Scientist: The target is the regulatory protein RecX from Halanaerobium.

Target sequence: MDQEELKKAKNKAFKLLSYRERTIQEMRDRLEKKDFSLEVIDKVIDYLLDKDLLNEKRFSELWIRSRINNHPRGRRLIYKELRNKGVKKQIINTALDEYLSREEEIKMAEYLSNKWLRRRKEEDRSSYKLKNYLSNKGFDYDIIFEVTDK

Starting binder: MTESELKEIRKELVKAFVKEGKKFDPDNDEEAIDKLADNPELQELLKKAGKKYKEFSRRDLRIALHAVYEGNKDGLKALLNNLIGLKEEIEE

Predicted structure:
């Protein structure tokens, strides 16, 4: 194994981490783009996991909290986003169960519902269209009913 | 504050992290992180850089500490440049 290549790859990994949390897939992809060998990349990923410098549950918690606070959407869309980042489904499900309460999800759906309604005249406020809008935002049927059928 | 002044603060931060980080067991980094978080020299240097009531997060300390353990000054510099606002080539 080329020890100078390994040191350079770790240096790149530290630079990437200095900006924000990363997933395993993102770190791997970024190191591959810099043409580090697969053997070196595997060693760097293992090192980072061992030292808790990569942690996909922690990444998922931050992602979920960011959506709750800044970019409201339902759990189905949050799940899809984390899958697209390469997070394993068991980790995502655990993180959603732990970090996204039903009350928080209802509040997000209520916020989006109220915003949708404010932008429309009374005659354009179809219950069917609102439910479809919330479904497209990733909310499950039980959350949509809770928010729209009161 | 000028870029030259920030670079001097960054140099002092590197020296302080290397000095303090080498005192700890690499296999027990939670203790090292606690001690670094309370380190008055590091706090004063960060304050000089204009980071009012900004503290090193535990995440930042973990990255810095492991860069020290690896002898990876470039990684430590990159973290510190980001923290104090020195510009580098950006790779998101």
């Amino acid at each position: 194994m080329d020890q100078e290549e390994l040191k350079k790859a770790k240096n790149k990994a530290f630079k990437l981490l200095s900006y924000r949390e990363r997933t395993i897939q993102e770190m791997r992809d970024r190191l591959e783009k810099k043409d580090f060998s697969l053997e070196v990349i595997d060693k760097v990923i293992d090192y980072l996991l061992d030292k808790d410098l990569l942690n996909e549950k922690r990444f998922s918690e931050l992602w979920i909290r960011s959506r709750i606070n800044n970019h409201p959407r339902g759990r189905r869309l949050i799940y899809k986003e984390l899958r697209n980042k390469g997070v394993k489904k068991q980790i995502i499900n655990t993180a959603l169960d732990e970090y996204l309460s039903r009350e928080e999800e209802i509040k997000m759906a209520e916020y989006l519902s109220n915003k949708w309604l404010r932008r429309r005249k009374e005659e354009d406020r179809s219950s069917y269209k609102l439910k479809n809008y919330l479904s497209n935002k990733g909310f499950d049927y039980d959350i949509i009913f809770e928010v729209t059928d009161k | 504050m000028t870029e030259s002044e920030l670079k001097e603060i960054r140099k002092e931060l590197v020296k302080a992290f290397v000095k303090e980080g080498k005192k700890f067991d690499p296999d027990n980094d939670e203790e090292a992180i606690d001690k670094l978080a309370d380190n008055p020299e590091l706090q004063e240097l960060l304050k000089k850089a204009g980071k009012k009531y900004k503290e090193f997060s535990r995440r930042d300390l973990r990255i810095a500490l492991h860069a020290v353990y690896e002898g990876n000054k470039d990684g430590l510099k990159a973290l510190l440049n980001n923290l104090i606002g020195l510009k580098e080539e950006i790779e998101e």

All structures and binding outcomes here are computed predictions, not measurements.

The binder's Glu92 hydrogen-bonds through its backbone to target Arg30. What consequence does E92D have for binding?

Colleague: Essentially none is predicted, so the starting design stays. Asp92 has no steady contact, but binder Glu88 gains a hydrogen bond to target Tyr19, perhaps compensating.

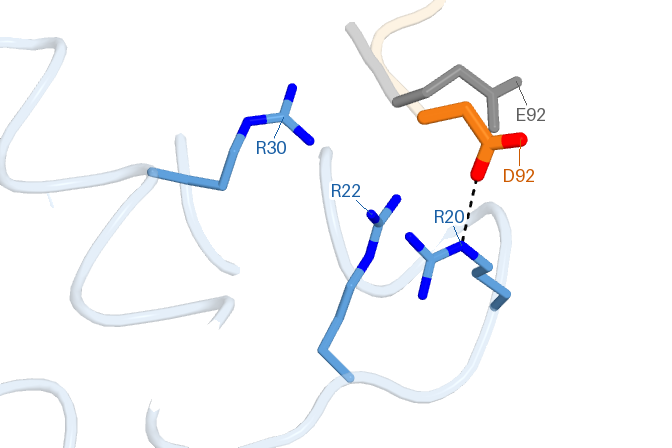
E92D near target Arg20, Arg22 and Arg30, with the old side chain gray, the new orange and target residues blue. In every panel, a dashed line is a polar contact in that particular model; only those that persist from model to model count as bonds in the text.

Scientist: Arg59, in binder helix 4, hydrogen-bonds to the backbones of target Leu17 and Arg20 and forms a salt bridge with Glu21. Is R59N likely to be harmful?

Colleague: Yes, it is predicted to be very harmful. Asn59 hydrogen-bonds to target Glu21 and Arg58, but probably lacks the reach and charge to replace arginine.

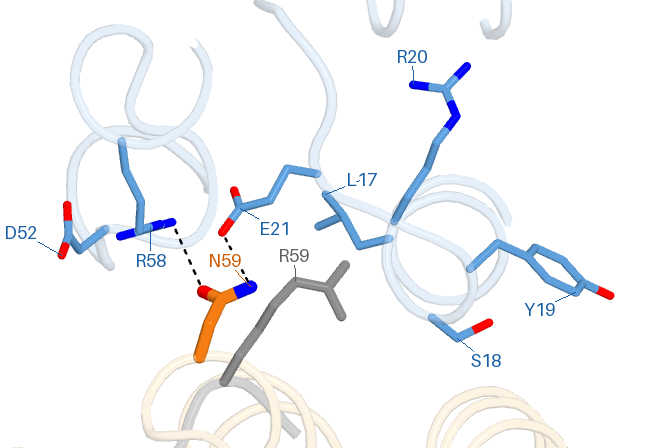
R59N with target Leu17, Arg20, Glu21 and Arg58.

Scientist: Asn72, in a binder loop, rests against target Asn11 and Phe14. Is N72Q bad news?

Colleague: No, the prediction is good news, and this becomes the best design so far. Gln72 keeps those contacts, adds target Lys10 and hydrogen-bonds to the backbones of Lys7 and Asn11. Its extra methylene probably brings the amide within reach.

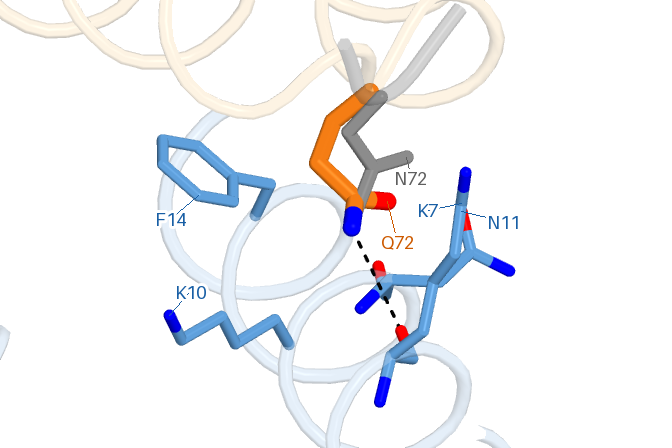
N72Q with target Lys7, Lys10, Asn11 and Phe14.

Scientist: Binder Arg59 holds target Leu17, Arg20 and Glu21, while Gly75 in helix 5 grazes target Phe14, Lys15 and Ser18. What's the likely effect of adding R59H/G75D?

Colleague: A large predicted loss. No reliable bound arrangement emerges, so contacts cannot explain it or separate the mutations.

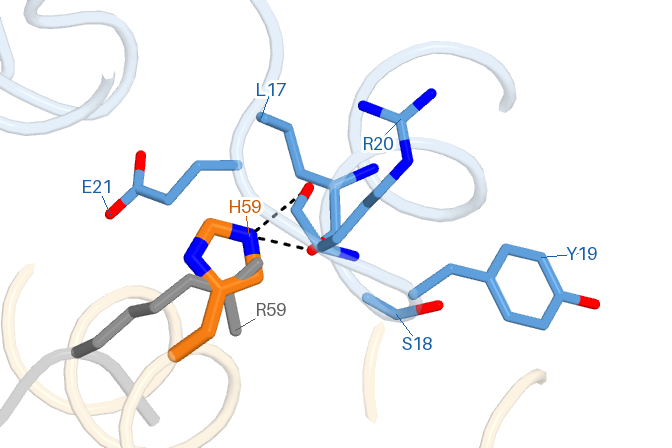
R59H with target Leu17, Arg20 and Glu21.

Scientist: His66, in binder helix 4, lies against target Phe14, Lys51 and Leu53. What does H66Q do to binding?

Colleague: Predicted binding becomes much weaker. Gln66 keeps those neighbors and adds a hydrogen bond to target Tyr47, but binder Ala67 loses target Phe14. The flat histidine ring may fit this largely nonpolar patch better.

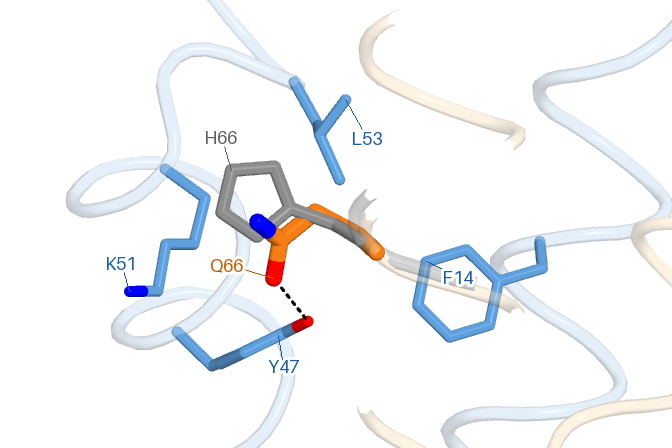
H66Q with target Phe14, Tyr47, Lys51 and Leu53.

Scientist: Leu79, in binder helix 5, touches target Ser18. Is L79W likely to hurt?

Colleague: Yes, severely, by the predictions. Trp79 still touches Ser18, but binder Arg59, Arg62 and His66 lose packing against target Arg20, Asp52 and Leu53, respectively. The bulky indole may disturb how helix 4 sits.

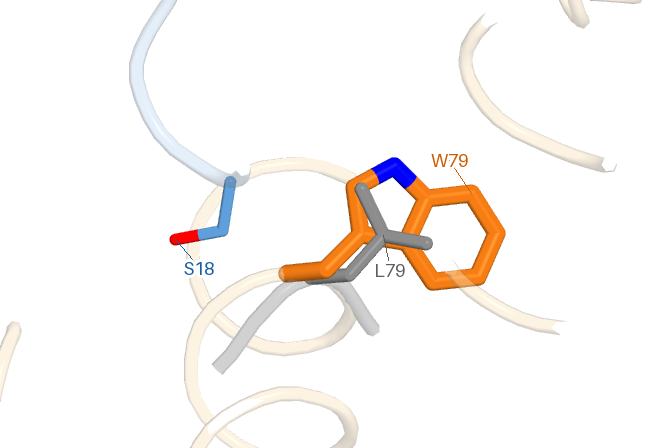
L79W beside target Ser18.

Scientist: The binder's loop residue Lys51 has no steady target contact, and its Glu92 backbone bonds to target Arg30. Is K51E/E92F bad news?

Colleague: No, predicted binding improves, so both join N72Q in the best design so far. Binder Glu51 also lacks steady contact, while Phe92 lies against target Tyr19 and bonds through its backbone to Arg22 and Arg30. Aromatic packing may anchor the tail, though neither mutation is tested alone.

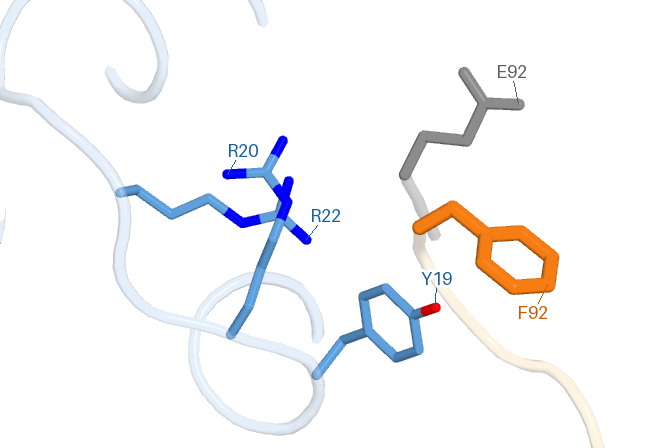
E92F with target Tyr19, Arg20 and Arg22.

Scientist: Binder His66 meets target Phe14, Lys51 and Leu53, and Glu89 in the binder's tail brushes target Lys15. What's the likely effect of H66Q/E89L?

Colleague: A large loss is expected. Gln66 keeps its neighbors, Leu89 has no steady partner, and binder Gly75 and Leu79 lose their backbone bonds to target Ser18. H66Q could be enough to explain it.

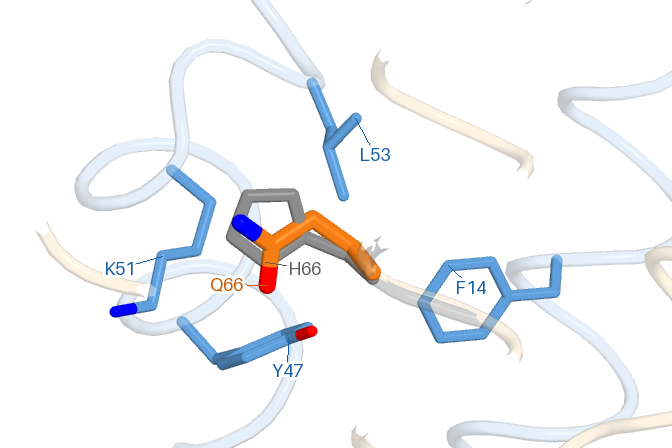
H66Q beside target Phe14, Tyr47, Lys51 and Leu53.

Scientist: Binder Gln72 reaches the backbones of target Lys7 and Asn11. What consequence does the reversal Q72N have?

Colleague: Modeled binding becomes much weaker. Asn72 hydrogen-bonds to target Asn11 and touches Phe14, but misses Lys7 and Lys10, supporting the idea that length matters here.

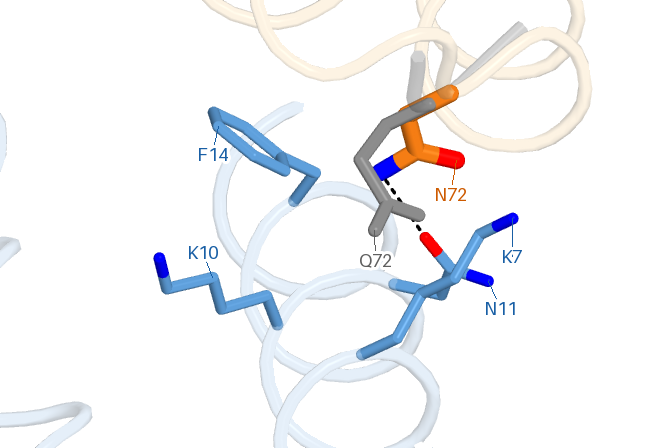
Q72N with target Lys7, Lys10, Asn11 and Phe14.

Scientist: Glu70, in binder helix 4, pairs with the charge of target Lys10, touches Phe14 and hydrogen-bonds to Tyr47. Is E70M likely to be harmful?

Colleague: Yes, it is predicted to be. Met70 touches target Asn11 instead, and the binder shifts. The carboxylate probably helps fix its position through polar bonds that methionine cannot replace.

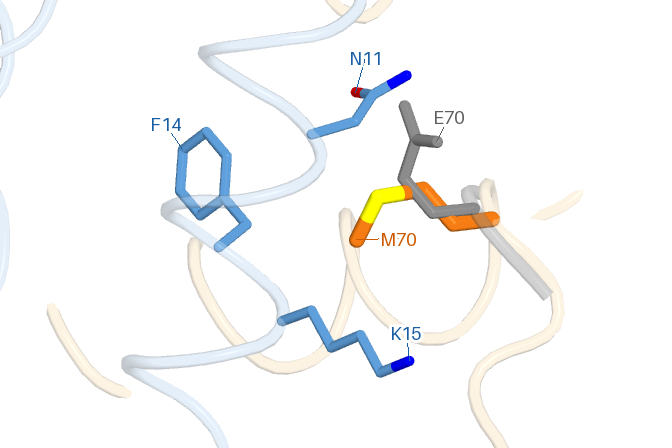
E70M near target Asn11, Phe14 and Lys15, with the old binder overlaid on the new pose.

Scientist: Binder His66 still sits against target Phe14, Lys51 and Leu53. Is H66Q alone bad news for the best design so far?

Colleague: Yes, the prediction is very bad news. Gln66 again bonds to target Tyr47, but binder Pro26 and Asp27 lose their hold on target Lys51. The added bond apparently cannot make up for the ring.

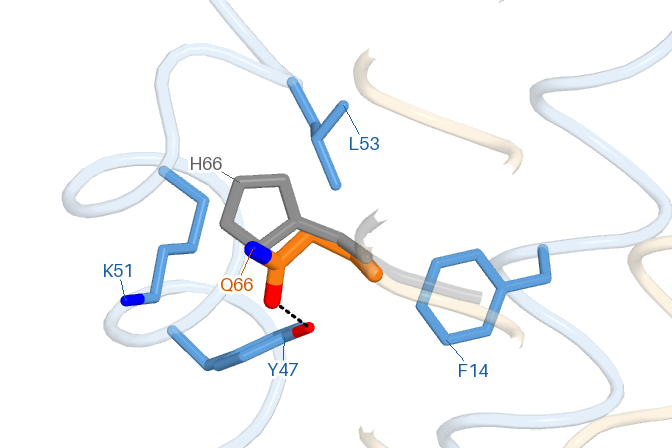
H66Q among target Phe14, Tyr47, Lys51 and Leu53.

Scientist: What's the likely effect of E55D/H66Q, changing that same histidine and a binder loop residue without steady target contact?

Colleague: A large predicted loss. The mutant cannot be placed reliably, so there are no contacts to interpret, though the result fits the earlier H66Q losses.

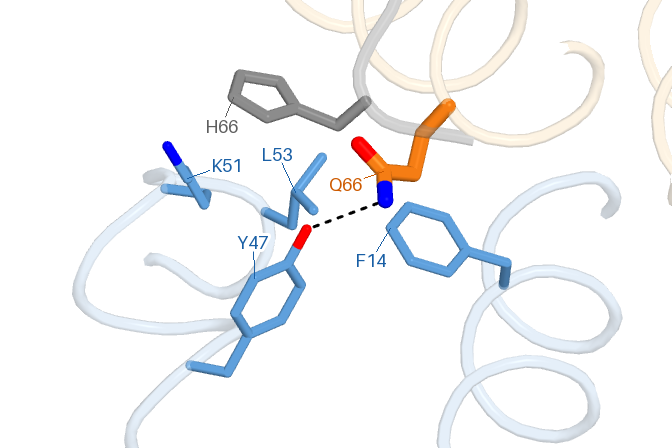
H66Q near target Phe14, Tyr47, Lys51 and Leu53.

Scientist: The binder's loop residue Gly85 has no steady partner, while its Phe92 meets target Tyr19, Arg22 and Arg30. What does G85K/F92Q do to binding?

Colleague: Computed binding becomes much weaker, with no dependable complex. Losing the aromatic ring or glycine's flexibility could matter, but the cause is unresolved.

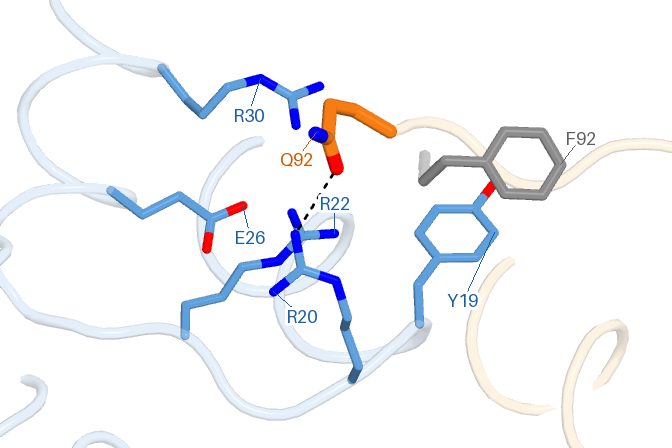
F92Q with target Tyr19, Arg22 and Arg30.

Scientist: Binder Glu70 holds target Lys10 and Tyr47, and Glu91 in the tail forms salt bridges with target Lys12 and Arg30. Is E70M/E91P likely to hurt?

Colleague: Yes, weaker binding is expected. The binder shifts, Met70 meets target Asn11 and Phe14, and Pro91 only skims target Arg20. Lost charge pairing probably contributes, though E70M already hurts alone.

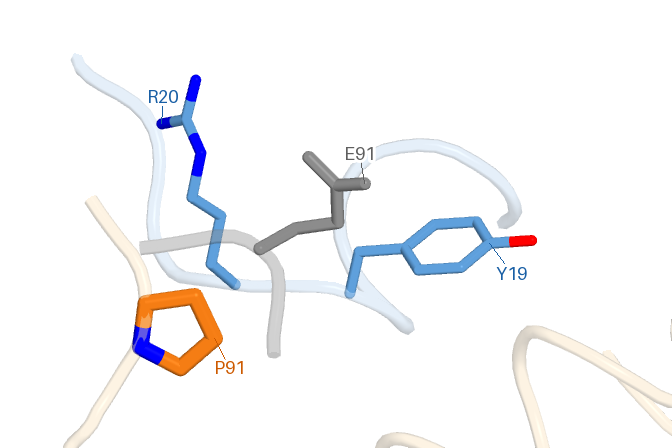
E91P near target Tyr19 and Arg20, with the old binder overlaid on the new pose.

Scientist: Ala16, in binder helix 1, has no steady target contact. Is A16L bad news?

Colleague: Yes, predicted binding falls sharply. Leu16 has no partner either, yet contacts with target Ser18 and Tyr19 are lost elsewhere. Extra bulk may disturb the binder's fold, but the contacts don't establish that.

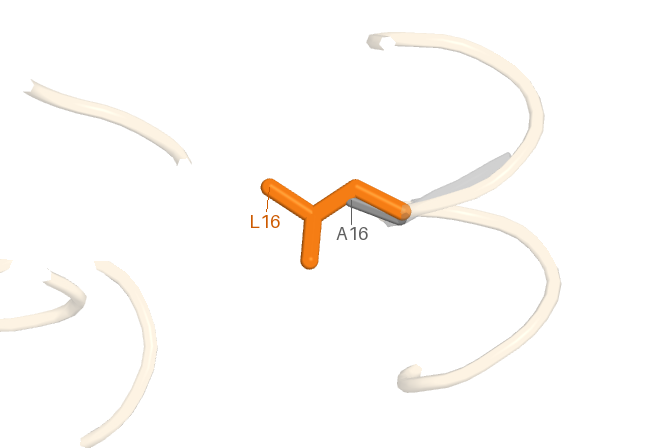
A16L, with no target residue close enough to draw.

Scientist: Binder Leu79 touches target Ser18 and bonds to it through the backbone, while binder Phe92 rests on target Tyr19. What's the likely effect of L79Q/F92W?

Colleague: A predicted loss. Trp92 keeps phenylalanine's contacts, while Gln79 touches Ser18 without the backbone bond. That hints at position 79, without isolating it.

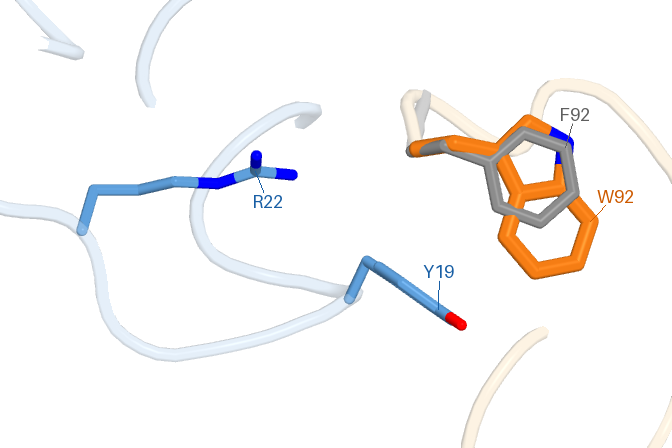
F92W with target Tyr19 and Arg22.

Scientist: Asp74, in binder helix 5, lies against target Lys15, and binder Glu91 pairs with target Lys12 and Arg30. What consequence does D74A/E91Q have?

Colleague: Predicted binding becomes much weaker. Ala74 just grazes target Asn11 and Lys15, and Gln91 trades the salt bridges for contact with target Tyr19. This basic surface probably prefers acidic partners, though each mutation's share is unknown.

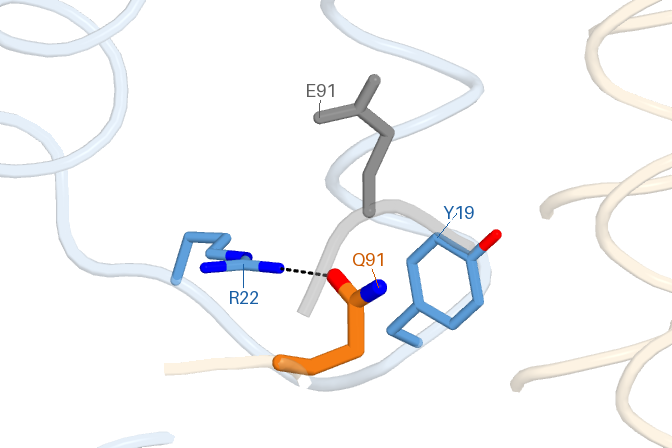
E91Q near target Tyr19 and Arg22, with the old binder overlaid on the new pose.

Scientist: Binder His66 sits by target Phe14, and binder Phe92 by target Tyr19. Is H66Q/F92Q likely to be harmful?

Colleague: Yes, a large loss is predicted. Gln66 keeps its neighbors, but Gln92 leaves Tyr19 and only brushes target Lys12 and Lys15. The tail may lose its anchor, although H66Q alone is already costly.

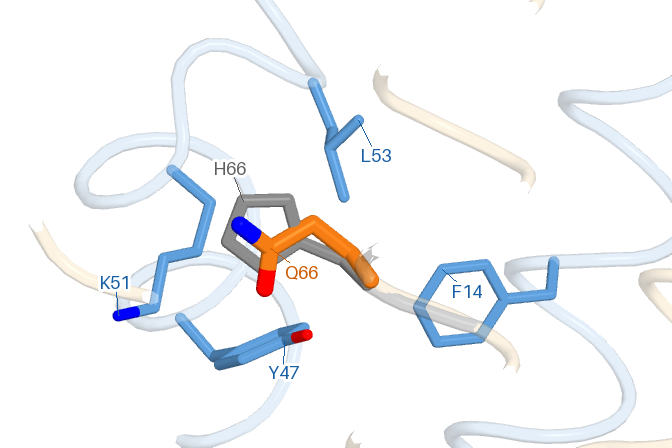
H66Q alongside target Phe14, Tyr47, Lys51 and Leu53.

Scientist: Which design is best overall?

Colleague: The one carrying K51E/N72Q/E92F. It has a confidently modeled interface and is predicted to bind far better than the start.

Final binder: MTESELKEIRKELVKAFVKEGKKFDPDNDEEAIDKLADNPELQELLKKAGEKYKEFSRRDLRIALHAVYEGQKDGLKALLNNLIGLKEEIEF

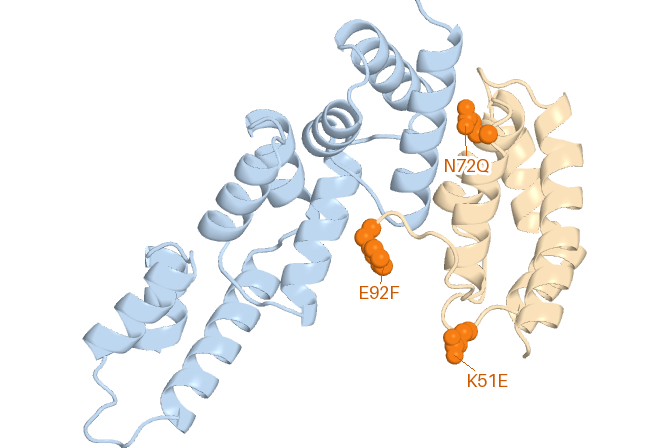
The final complex, with the target pale blue, the binder pale orange and side chains that differ from the start as orange spheres.

Scientist: What does this target want from a binder?

Colleague: Along binder helix 4, the predictions favor a long, positive Arg59 for target Glu21 and the nearby backbone, the His66 ring against target Phe14 and Leu53, and an acidic Glu70 for target Lys10 and Tyr47. In the following loop, they favor Gln72, long enough to reach the backbone of target Lys7.

On less direct evidence from paired mutations, they favor acidic binder residues at 74 and 91, facing target Lys15, Lys12 and Arg30, and an aromatic residue at 92 against target Tyr19.

In the binder, they argue against shortening 59 or 72, placing glutamine at 66, removing those negative charges, or adding bulk at 79 or at 16, even though 16 lies away from the target.